# Substitutions in an antibody Fv against an SDR family oxidoreductase

The surface this antibody Fv covers is made of two helical stretches and their adjoining loops, offering a mix of charged, polar and nonpolar side chains along with exposed backbone. It belongs to an SDR family NAD(P)-dependent oxidoreductase from Pseudomonadota, and the sequence shown may be only part of that protein.

Target sequence: MRMNRLLNKVAIITGASSGIGRTTAKLFAQEGAEVVVAARREHELDLLVTEIVQAGGEAKAFTGDFS

Starting design: VH: QVQLVQSGAEVKKPGASVKVSCKASGYTFLKYNINWVRQAPGQGLEWMGWINPRRGRANYAQKVQGRVTMTADTSTSTAYMDLRSLRSDDTAVYYCARQGNFLFSPHAFGMDVWGQGTTVTVSS VL: DIVMTQTPLSLSVTPGQPASISCKSSQSYKYSSYSTFFYWYLQKPGQPPQLLIYEASNRASGVPDRFSGSGSGTDFTLKISRVEAEDVGIYYCMQGYQTSYTFGQGTKVEIK

The structures and binding outcomes described here are plausible, but all are computed rather than measured. Binder residues carry H: for the heavy chain or L: for the light chain, and unprefixed residues are the target's. Numbering is sequential along each chain.

In the starting design, the first running best, CDR-H2 hydrogen-bonds to target backbone around Gln30 and Gly56. CDR-H3 rests against both helices, and the light chain follows the stretch from Glu42 to Val53.

## Variant 1: H:leucine 30 to threonine, H:lysine 31 to aspartate, L:threonine 99 to tyrosine

How does a more acidic CDR-H1 fare alongside a new ring in CDR-L3?

Result: The variant is inferior by the score and has no reliable pose. Neither heavy-chain residue originally holds a steady contact, whereas L:Thr99 lies against Thr50 and Val53, where tyrosine may be too bulky.

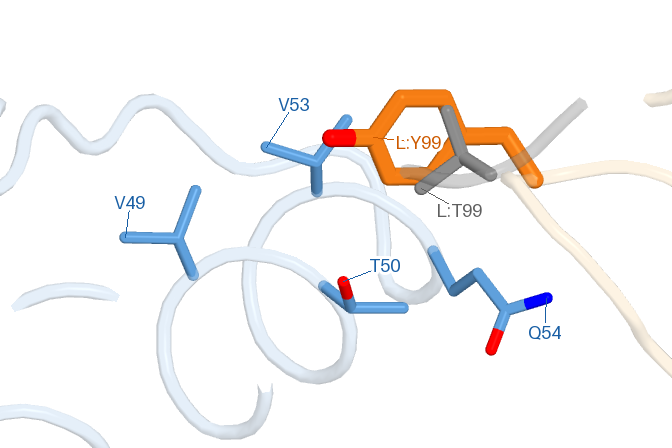
L:threonine 99 to tyrosine, with the old side chain gray, the new one orange, and target Val49, Thr50, Val53 and Gln54 blue. These views use one predicted model apiece and draw its polar contacts as dashes; only those that persist from model to model count as bonds in the text.

## Variant 2: L:glutamine 98 to methionine

What happens when a CDR-L3 amide becomes a nonpolar thioether?

Result: Methionine is inferior by the score. L:Gln98 only grazes Asp46 and Thr50, and the variant's placement is uncertain, so the contacts leave the loss unexplained.

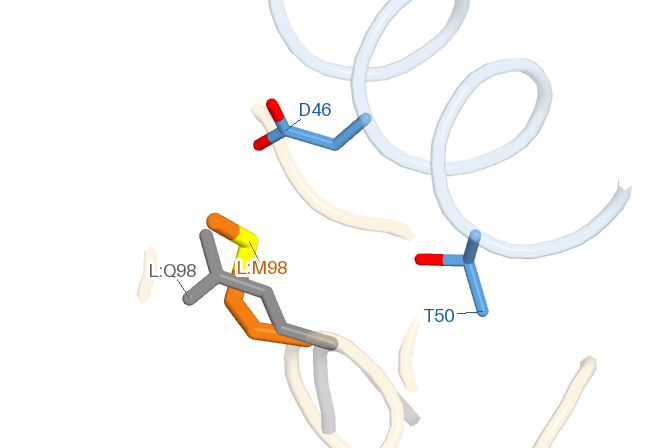
L:glutamine 98 to methionine, beside target Asp46 and Thr50.

## Variant 3: H:asparagine 52 to glutamine, H:arginine 55 to tyrosine, H:arginine 57 to asparagine

How does CDR-H2 respond to these substitutions together?

Result: By the score, this variant is far inferior. All three original residues hydrogen-bond to target backbone: H:Asn52 at Ala55, H:Arg55 at Ala29 and Gln30, and H:Arg57 at Gly57. Changing their reach may break these bonds, though no dependable pose confirms it.

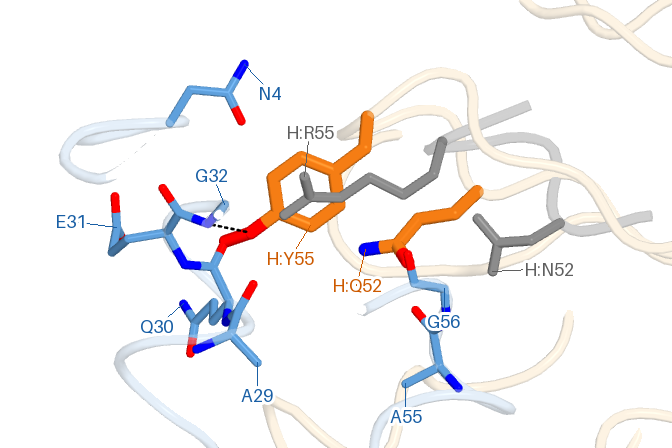
H:arginine 55 to tyrosine and H:asparagine 52 to glutamine, near target Ala29, Gln30, Ala55 and Gly56.

## Variant 4: L:phenylalanine 37 to glycine, L:glutamine 98 to glutamate

What follows from removing a CDR-L1 ring and adding a CDR-L3 charge?

Result: The pair is inferior by the score, with its pose unresolved. Glycine cannot reproduce the packing of L:Phe37 against Leu47 and Thr50, and L:Glu98 might repel Asp46. Either could account for the decline.

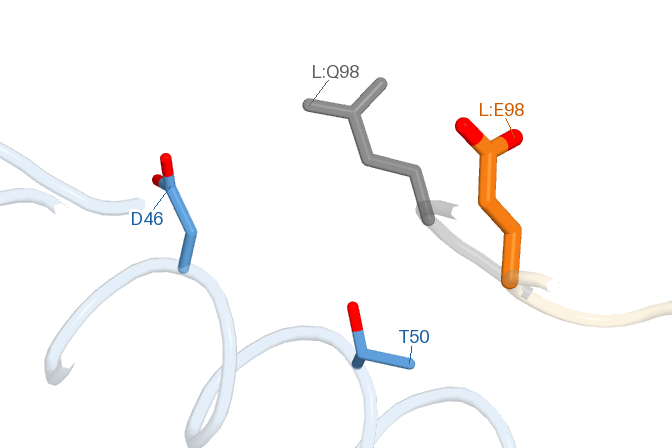
L:glutamine 98 to glutamate, beside target Asp46 and Thr50.

## Variant 5: H:asparagine 33 to aspartate

Does it matter whether this CDR-H1 position holds an amide or an acid?

Result: Aspartate is far inferior by the score. H:Asn33 hydrogen-bonds to the backbone of Gln54, near the end of a helix. Aspartate has a similar shape but cannot donate a hydrogen bond to a backbone carbonyl. That is a likely cause, although the variant cannot be placed reliably.

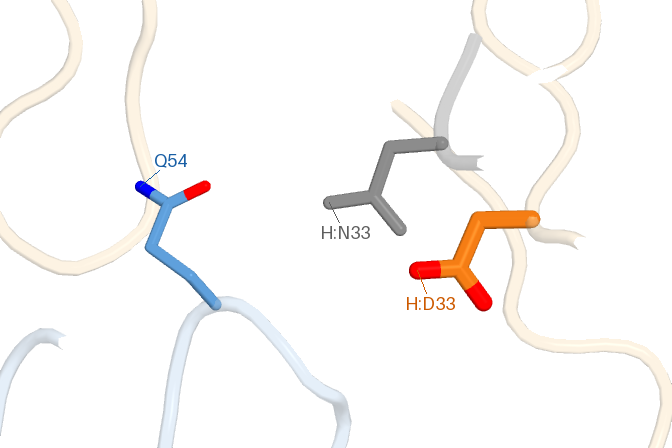
H:asparagine 33 to aspartate, beside target Gln54.

## Variant 6: H:phenylalanine 104 to tyrosine, L:threonine 99 to phenylalanine

What do an added hydroxyl in CDR-H3 and a ring in CDR-L3 do?

Result: Together they are far inferior by the score and yield no trustworthy pose. Beforehand, H:Phe104 rests on Gln30, and L:Thr99 on Thr50 and Val53. Both rings tried at L:99 accompany losses, suggesting crowding, but neither is tested alone.

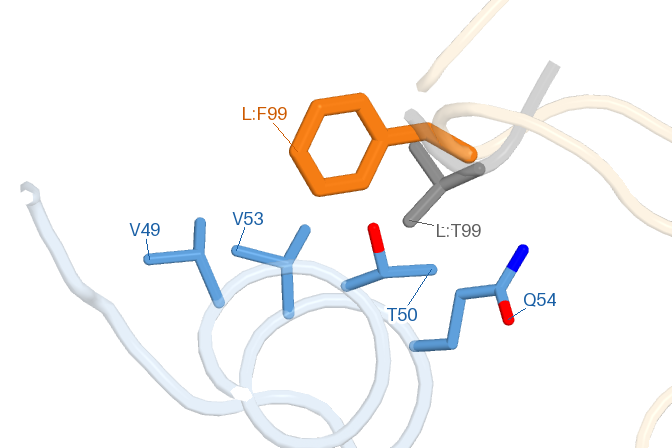
L:threonine 99 to phenylalanine, near target Val49, Thr50, Val53 and Gln54.

## Variant 7: H:arginine 57 to leucine, L:lysine 30 to arginine

How does a nonpolar residue in CDR-H2 combine with a different positive residue in CDR-L1?

Result: The combination is inferior by the score. Leucine's side chain cannot supply a hydrogen bond like that of H:Arg57 to the Gly57 backbone. Arginine could preserve the salt bridge from L:Lys30 to Glu42, but the new pose is too uncertain to tell.

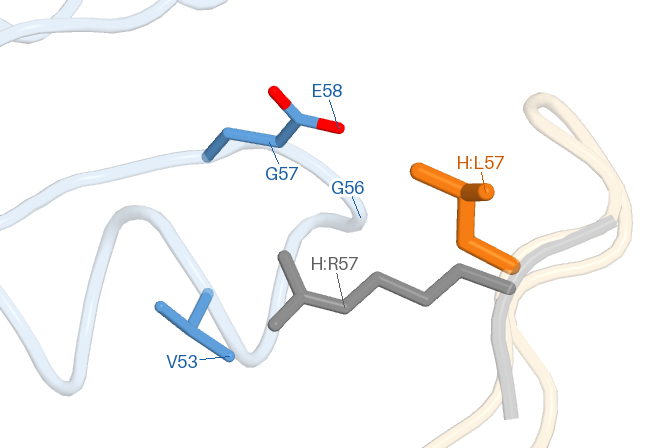
H:arginine 57 to leucine, near target Val53, Gly56, Gly57 and Glu58.

## Variant 8: H:asparagine 52 to glutamine, H:arginine 55 to tyrosine, H:leucine 103 to aspartate

What if these CDR-H2 substitutions come with an acid in CDR-H3?

Result: This set is inferior by the score, and its placement is unclear. Besides risking the CDR-H2 bonds to target backbone, it puts a charge where H:Leu103 nestles among Lys26, Gln30, Ile52 and Ala55. Burying a carboxylate there is probably costly.

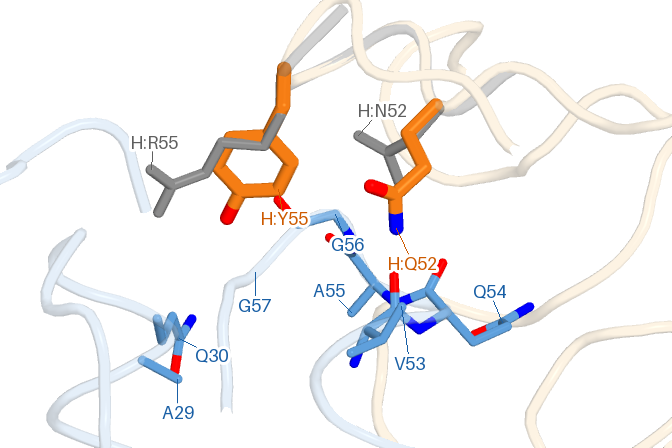
H:arginine 55 to tyrosine and H:asparagine 52 to glutamine, with the variant laid onto the earlier pose near target Gln30, Ala55 and Gly56.

## Variant 9: H:arginine 55 to asparagine, H:phenylalanine 102 to asparagine

What comes of replacing large residues in CDR-H2 and CDR-H3 with small amides?

Result: The variant is superior by the score and becomes the running best. The pose shifts, and H:Asn55 bonds to the Gly56 backbone, whereas arginine bonded to Ala29 and Gln30. H:Asn102 gives up phenylalanine's contacts with Glu51 and Gln54 and merely brushes Gln30.

H:Asn52 moves its bond from Ala55 to Gly56, H:Trp50 trades Gln54 for Gly56, and H:Asn33 loses its Gln54 bond. A better fit around Gly56 may explain the gain, which belongs to the pair.

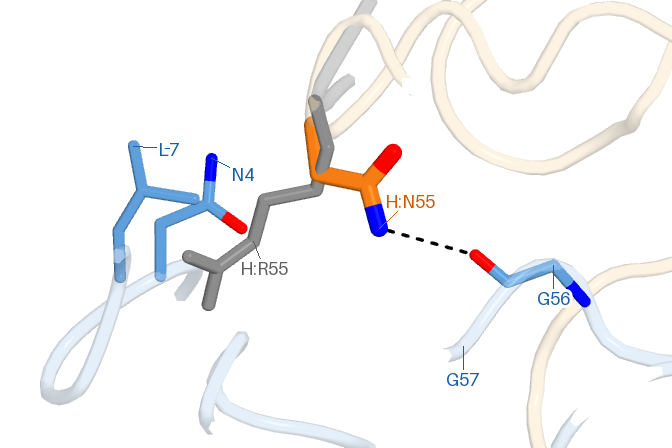
H:arginine 55 to asparagine, with the old binder laid onto the new pose near target Asn4, Leu7, Gly56 and Gly57.

## Variant 10: H:glycine 100 to aspartate, H:leucine 103 to proline

How does a less flexible, more acidic CDR-H3 compare?

Result: It is inferior by the score. Neither residue at H:100 makes steady contact. H:Pro103 keeps Lys26, Gln30 and Ala55 but lacks leucine's packing against Ala29, Glu51 and Ile52 and its backbone bond to Gln30. Either that loss or strain from replacing glycine could be responsible.

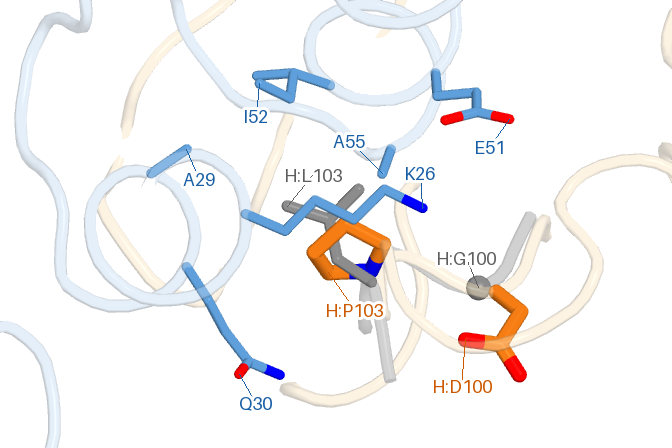
H:leucine 103 to proline and H:glycine 100 to aspartate, with target Lys26, Gln30, Ile52 and Ala55.

## Variant 11: H:asparagine 55 to threonine, H:asparagine 101 to aspartate, L:tyrosine 97 to aspartate

What is the effect of a branched residue in CDR-H2 with acids in CDR-H3 and CDR-L3?

Result: By the score, the variant is inferior. H:Thr55 loses the Gly56 bond, and H:Asp101 loses faint contacts with Gln30 and Ala55. L:Asp97 gains a bond from its backbone to Gln54, which tyrosine only skims, but its charge may sit poorly near Asp46.

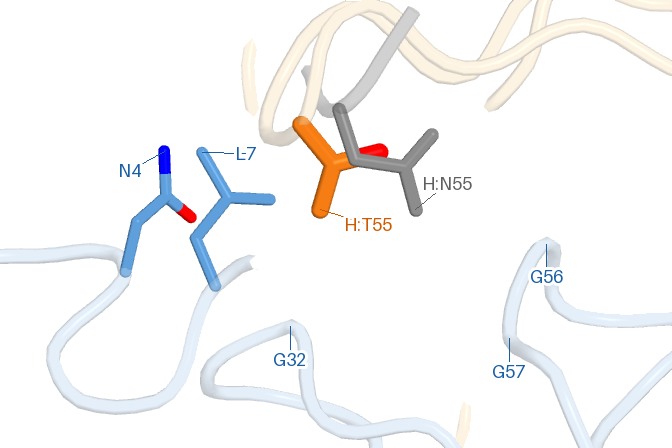
H:asparagine 55 to threonine, near target Asn4, Leu7, Gly32 and Gly56.

## Variant 12: L:tyrosine 34 to lysine

How does a flexible, positive side chain compare with a ring in CDR-L1?

Result: Lysine is inferior by the score. L:Tyr34 lies against Asp46 and Leu47, while L:Lys34 finds no lasting partner, even with that acid available. Ring packing appears to suit this patch better than opposite charge.

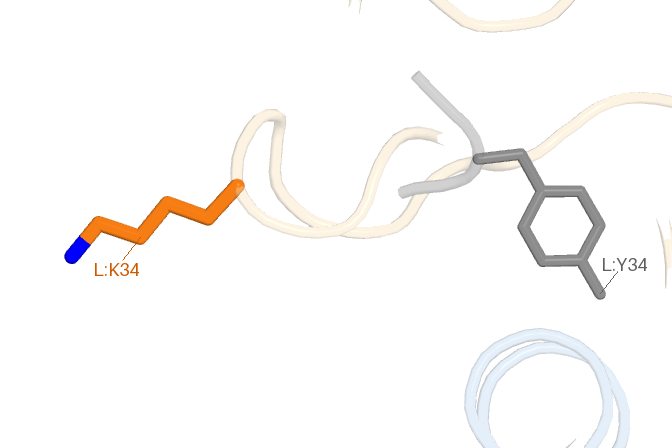
L:tyrosine 34 to lysine, with the old binder laid onto the new pose and no target residue close enough to draw.

## Variant 13: H:leucine 103 to asparagine, L:tyrosine 97 to leucine

What happens with an amide in CDR-H3 and an aliphatic residue in CDR-L3?

Result: This pairing is far inferior by the score. H:Asn103 touches Lys26 and bonds to Gln30 but abandons Ala29, Glu51, Ile52 and Ala55. L:97 makes only glancing contact either way, though neighbouring L:Gln98 loses its bond to Thr50. Lost nonpolar packing plausibly contributes.

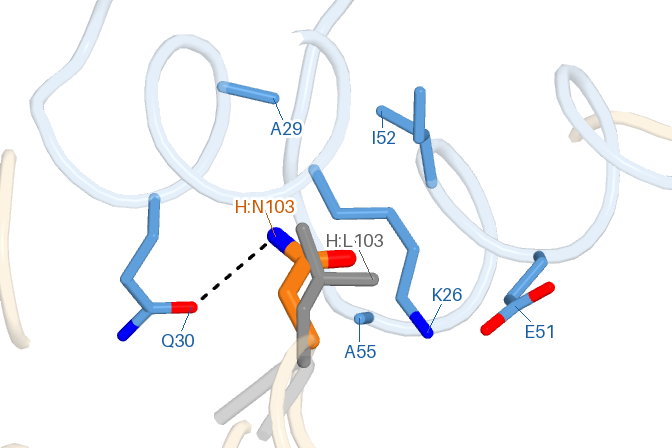
H:leucine 103 to asparagine, among target Lys26, Gln30, Ile52 and Ala55.

## Variant 14: H:lysine 31 to glycine, H:alanine 58 to threonine, H:leucine 103 to proline

How does the CDR-H3 proline fare with substitutions in CDR-H1 and CDR-H2?

Result: Superior by the score, this variant becomes the running best. H:Pro103 covers Lys26, Gln30, Ile52 and Ala55, a smaller patch than leucine's. H:Gly31 drops a faint contact with Arg2, and H:58 has no steady contact before or after.

Elsewhere, H:Asn33 and H:Gln99 gain bonds to the Gln54 backbone, while H:Asn55 loses its Gly56 bond. Since proline also appears in the inferior variant 10, the accompanying substitutions seem to matter.

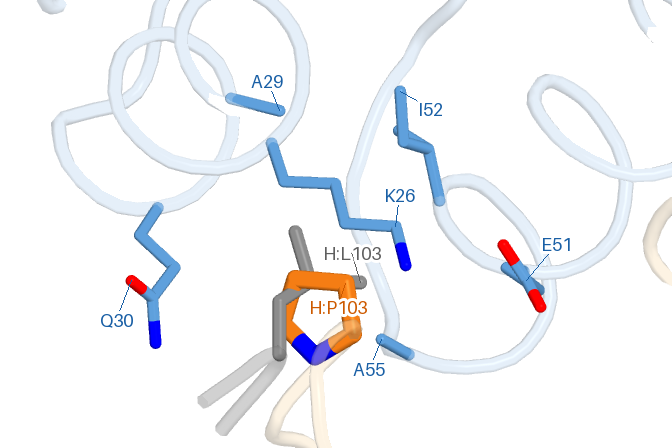
H:leucine 103 to proline, among target Lys26, Gln30, Ile52 and Ala55.

## Variant 15: L:serine 33 to glutamate

What does a longer, acidic side chain do in CDR-L1?

Result: The variant is about level by the score and is not kept. Unlike serine, L:Glu33 reaches Leu47, but L:Phe37 loses its contact there. Gains and losses may cancel.

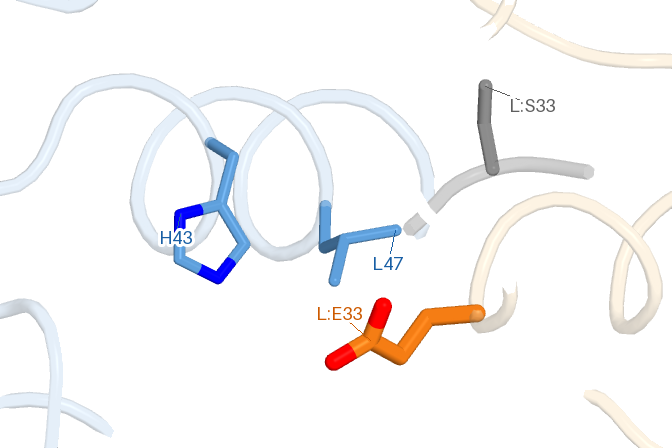
L:serine 33 to glutamate, with the old binder laid onto the new pose near target His43 and Leu47.

## Variant 16: H:asparagine 55 to arginine, H:asparagine 102 to phenylalanine, H:proline 103 to leucine

What happens when these CDR-H2 and CDR-H3 positions regain their starting residues?

Result: The reversion is far inferior by the score. H:Arg55 forms a salt bridge with Glu58 and bonds to the Gly32 backbone, replacing asparagine's slight contacts. However, H:Phe102 loses the Gln30 bond, and H:Leu103 trades Lys26 for Ala29. The pose shifts, taking H:Trp50 off Gly56 and the H:Asn33 bond from Gln54 to Val53. The larger residues may together force a less favorable seating.

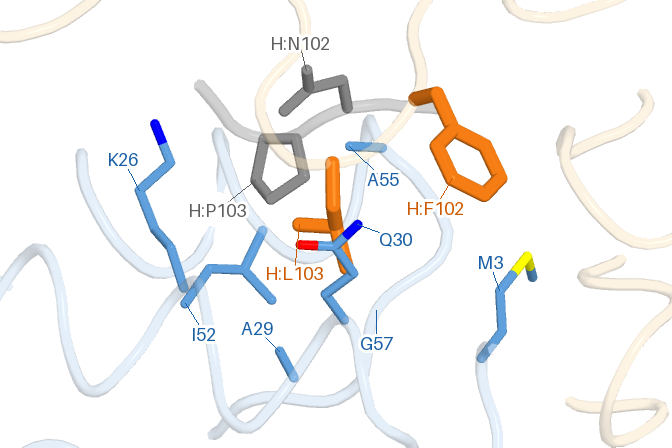
H:proline 103 to leucine and H:asparagine 102 to phenylalanine, near target Lys26, Ala29, Gln30, Ile52 and Ala55.

## Variant 17: H:leucine 30 to isoleucine

Does moving a side-chain branch in CDR-H1 matter?

Result: By the score the two are roughly equal, so leucine stays. H:Leu30 rests against Met1 and Met3, whereas isoleucine just brushes Met3, suggesting that this packing contributes little.

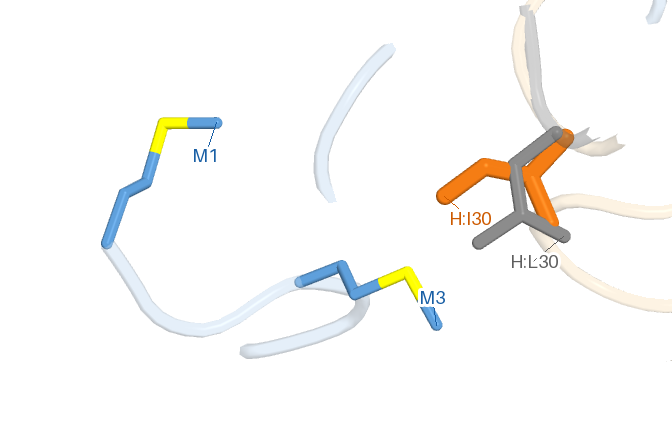
H:leucine 30 to isoleucine, beside target Met1 and Met3.

## Variant 18: L:tyrosine 29 to phenylalanine

What follows from removing a hydroxyl in CDR-L1?

Result: Phenylalanine is superior by the score and enters the running best. Neither ring steadily contacts the target, so the effect is probably indirect, perhaps through loop shape. L:Tyr34 gains a bond to the His43 backbone and packing against Leu47. H:Trp50 regains Val53, while H:Pro103 loses Ile52.

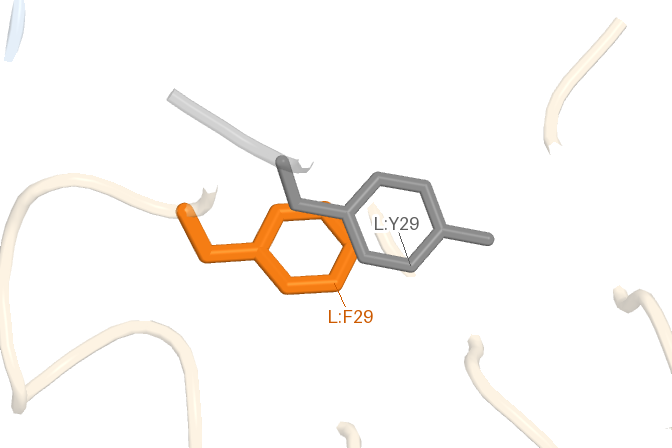
L:tyrosine 29 to phenylalanine, with no target residue close enough to draw.

## The overall best design

Variant 18 is the overall best, far superior to the start by the score and with a confidently predicted interface. It carries forward H:Asn55 and H:Asn102 from variant 9 and H:Gly31, H:Thr58 and H:Pro103 from variant 14, and adds L:Phe29.

Final design: VH: QVQLVQSGAEVKKPGASVKVSCKASGYTFLGYNINWVRQAPGQGLEWMGWINPRNGRTNYAQKVQGRVTMTADTSTSTAYMDLRSLRSDDTAVYYCARQGNNPFSPHAFGMDVWGQGTTVTVSS VL: DIVMTQTPLSLSVTPGQPASISCKSSQSFKYSSYSTFFYWYLQKPGQPPQLLIYEASNRASGVPDRFSGSGSGTDFTLKISRVEAEDVGIYYCMQGYQTSYTFGQGTKVEIK

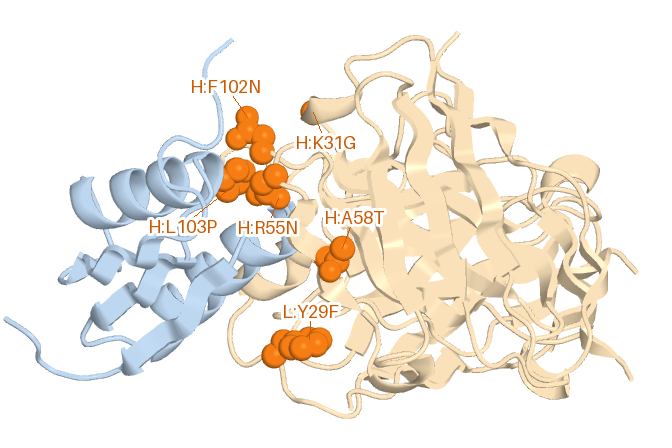
The whole final complex, with the target pale blue, the binder pale orange, and side chains that differ from the start as orange spheres.

## What this target wants from a binder

The predictions favor neutral hydrogen-bonding groups around Gln54 and the loop beyond it. H:Asn33 and H:Gln99 bond to the Gln54 backbone, while L:Gly96, L:Gln98 and L:Tyr101 also bond to that residue. H:Asn52 and H:Trp50 meet Gly56, and H:Arg57 pairs with Glu58. Small amides are favored at H:55 and H:102, though only tested in combination.

On the helices, the predictions favor nonpolar and aromatic packing. Proline or leucine at H:103, depending on the other substitutions, fits against Lys26, Gln30 and Ala55, and H:Phe104 extends to Thr23 and Leu27. The rings of L:Tyr31, L:Tyr34 and L:Phe37 cover the face from His43 to Glu51, apparently helped indirectly by L:Phe29.

The clearest choices to avoid for predicted binding are aspartate at H:33, lysine at L:34 and methionine at L:98, each tested alone. Polar residues at H:103, rings at L:99 and replacements of H:Asn52 or H:Arg57 also look unfavorable, although that evidence comes only from combined substitutions.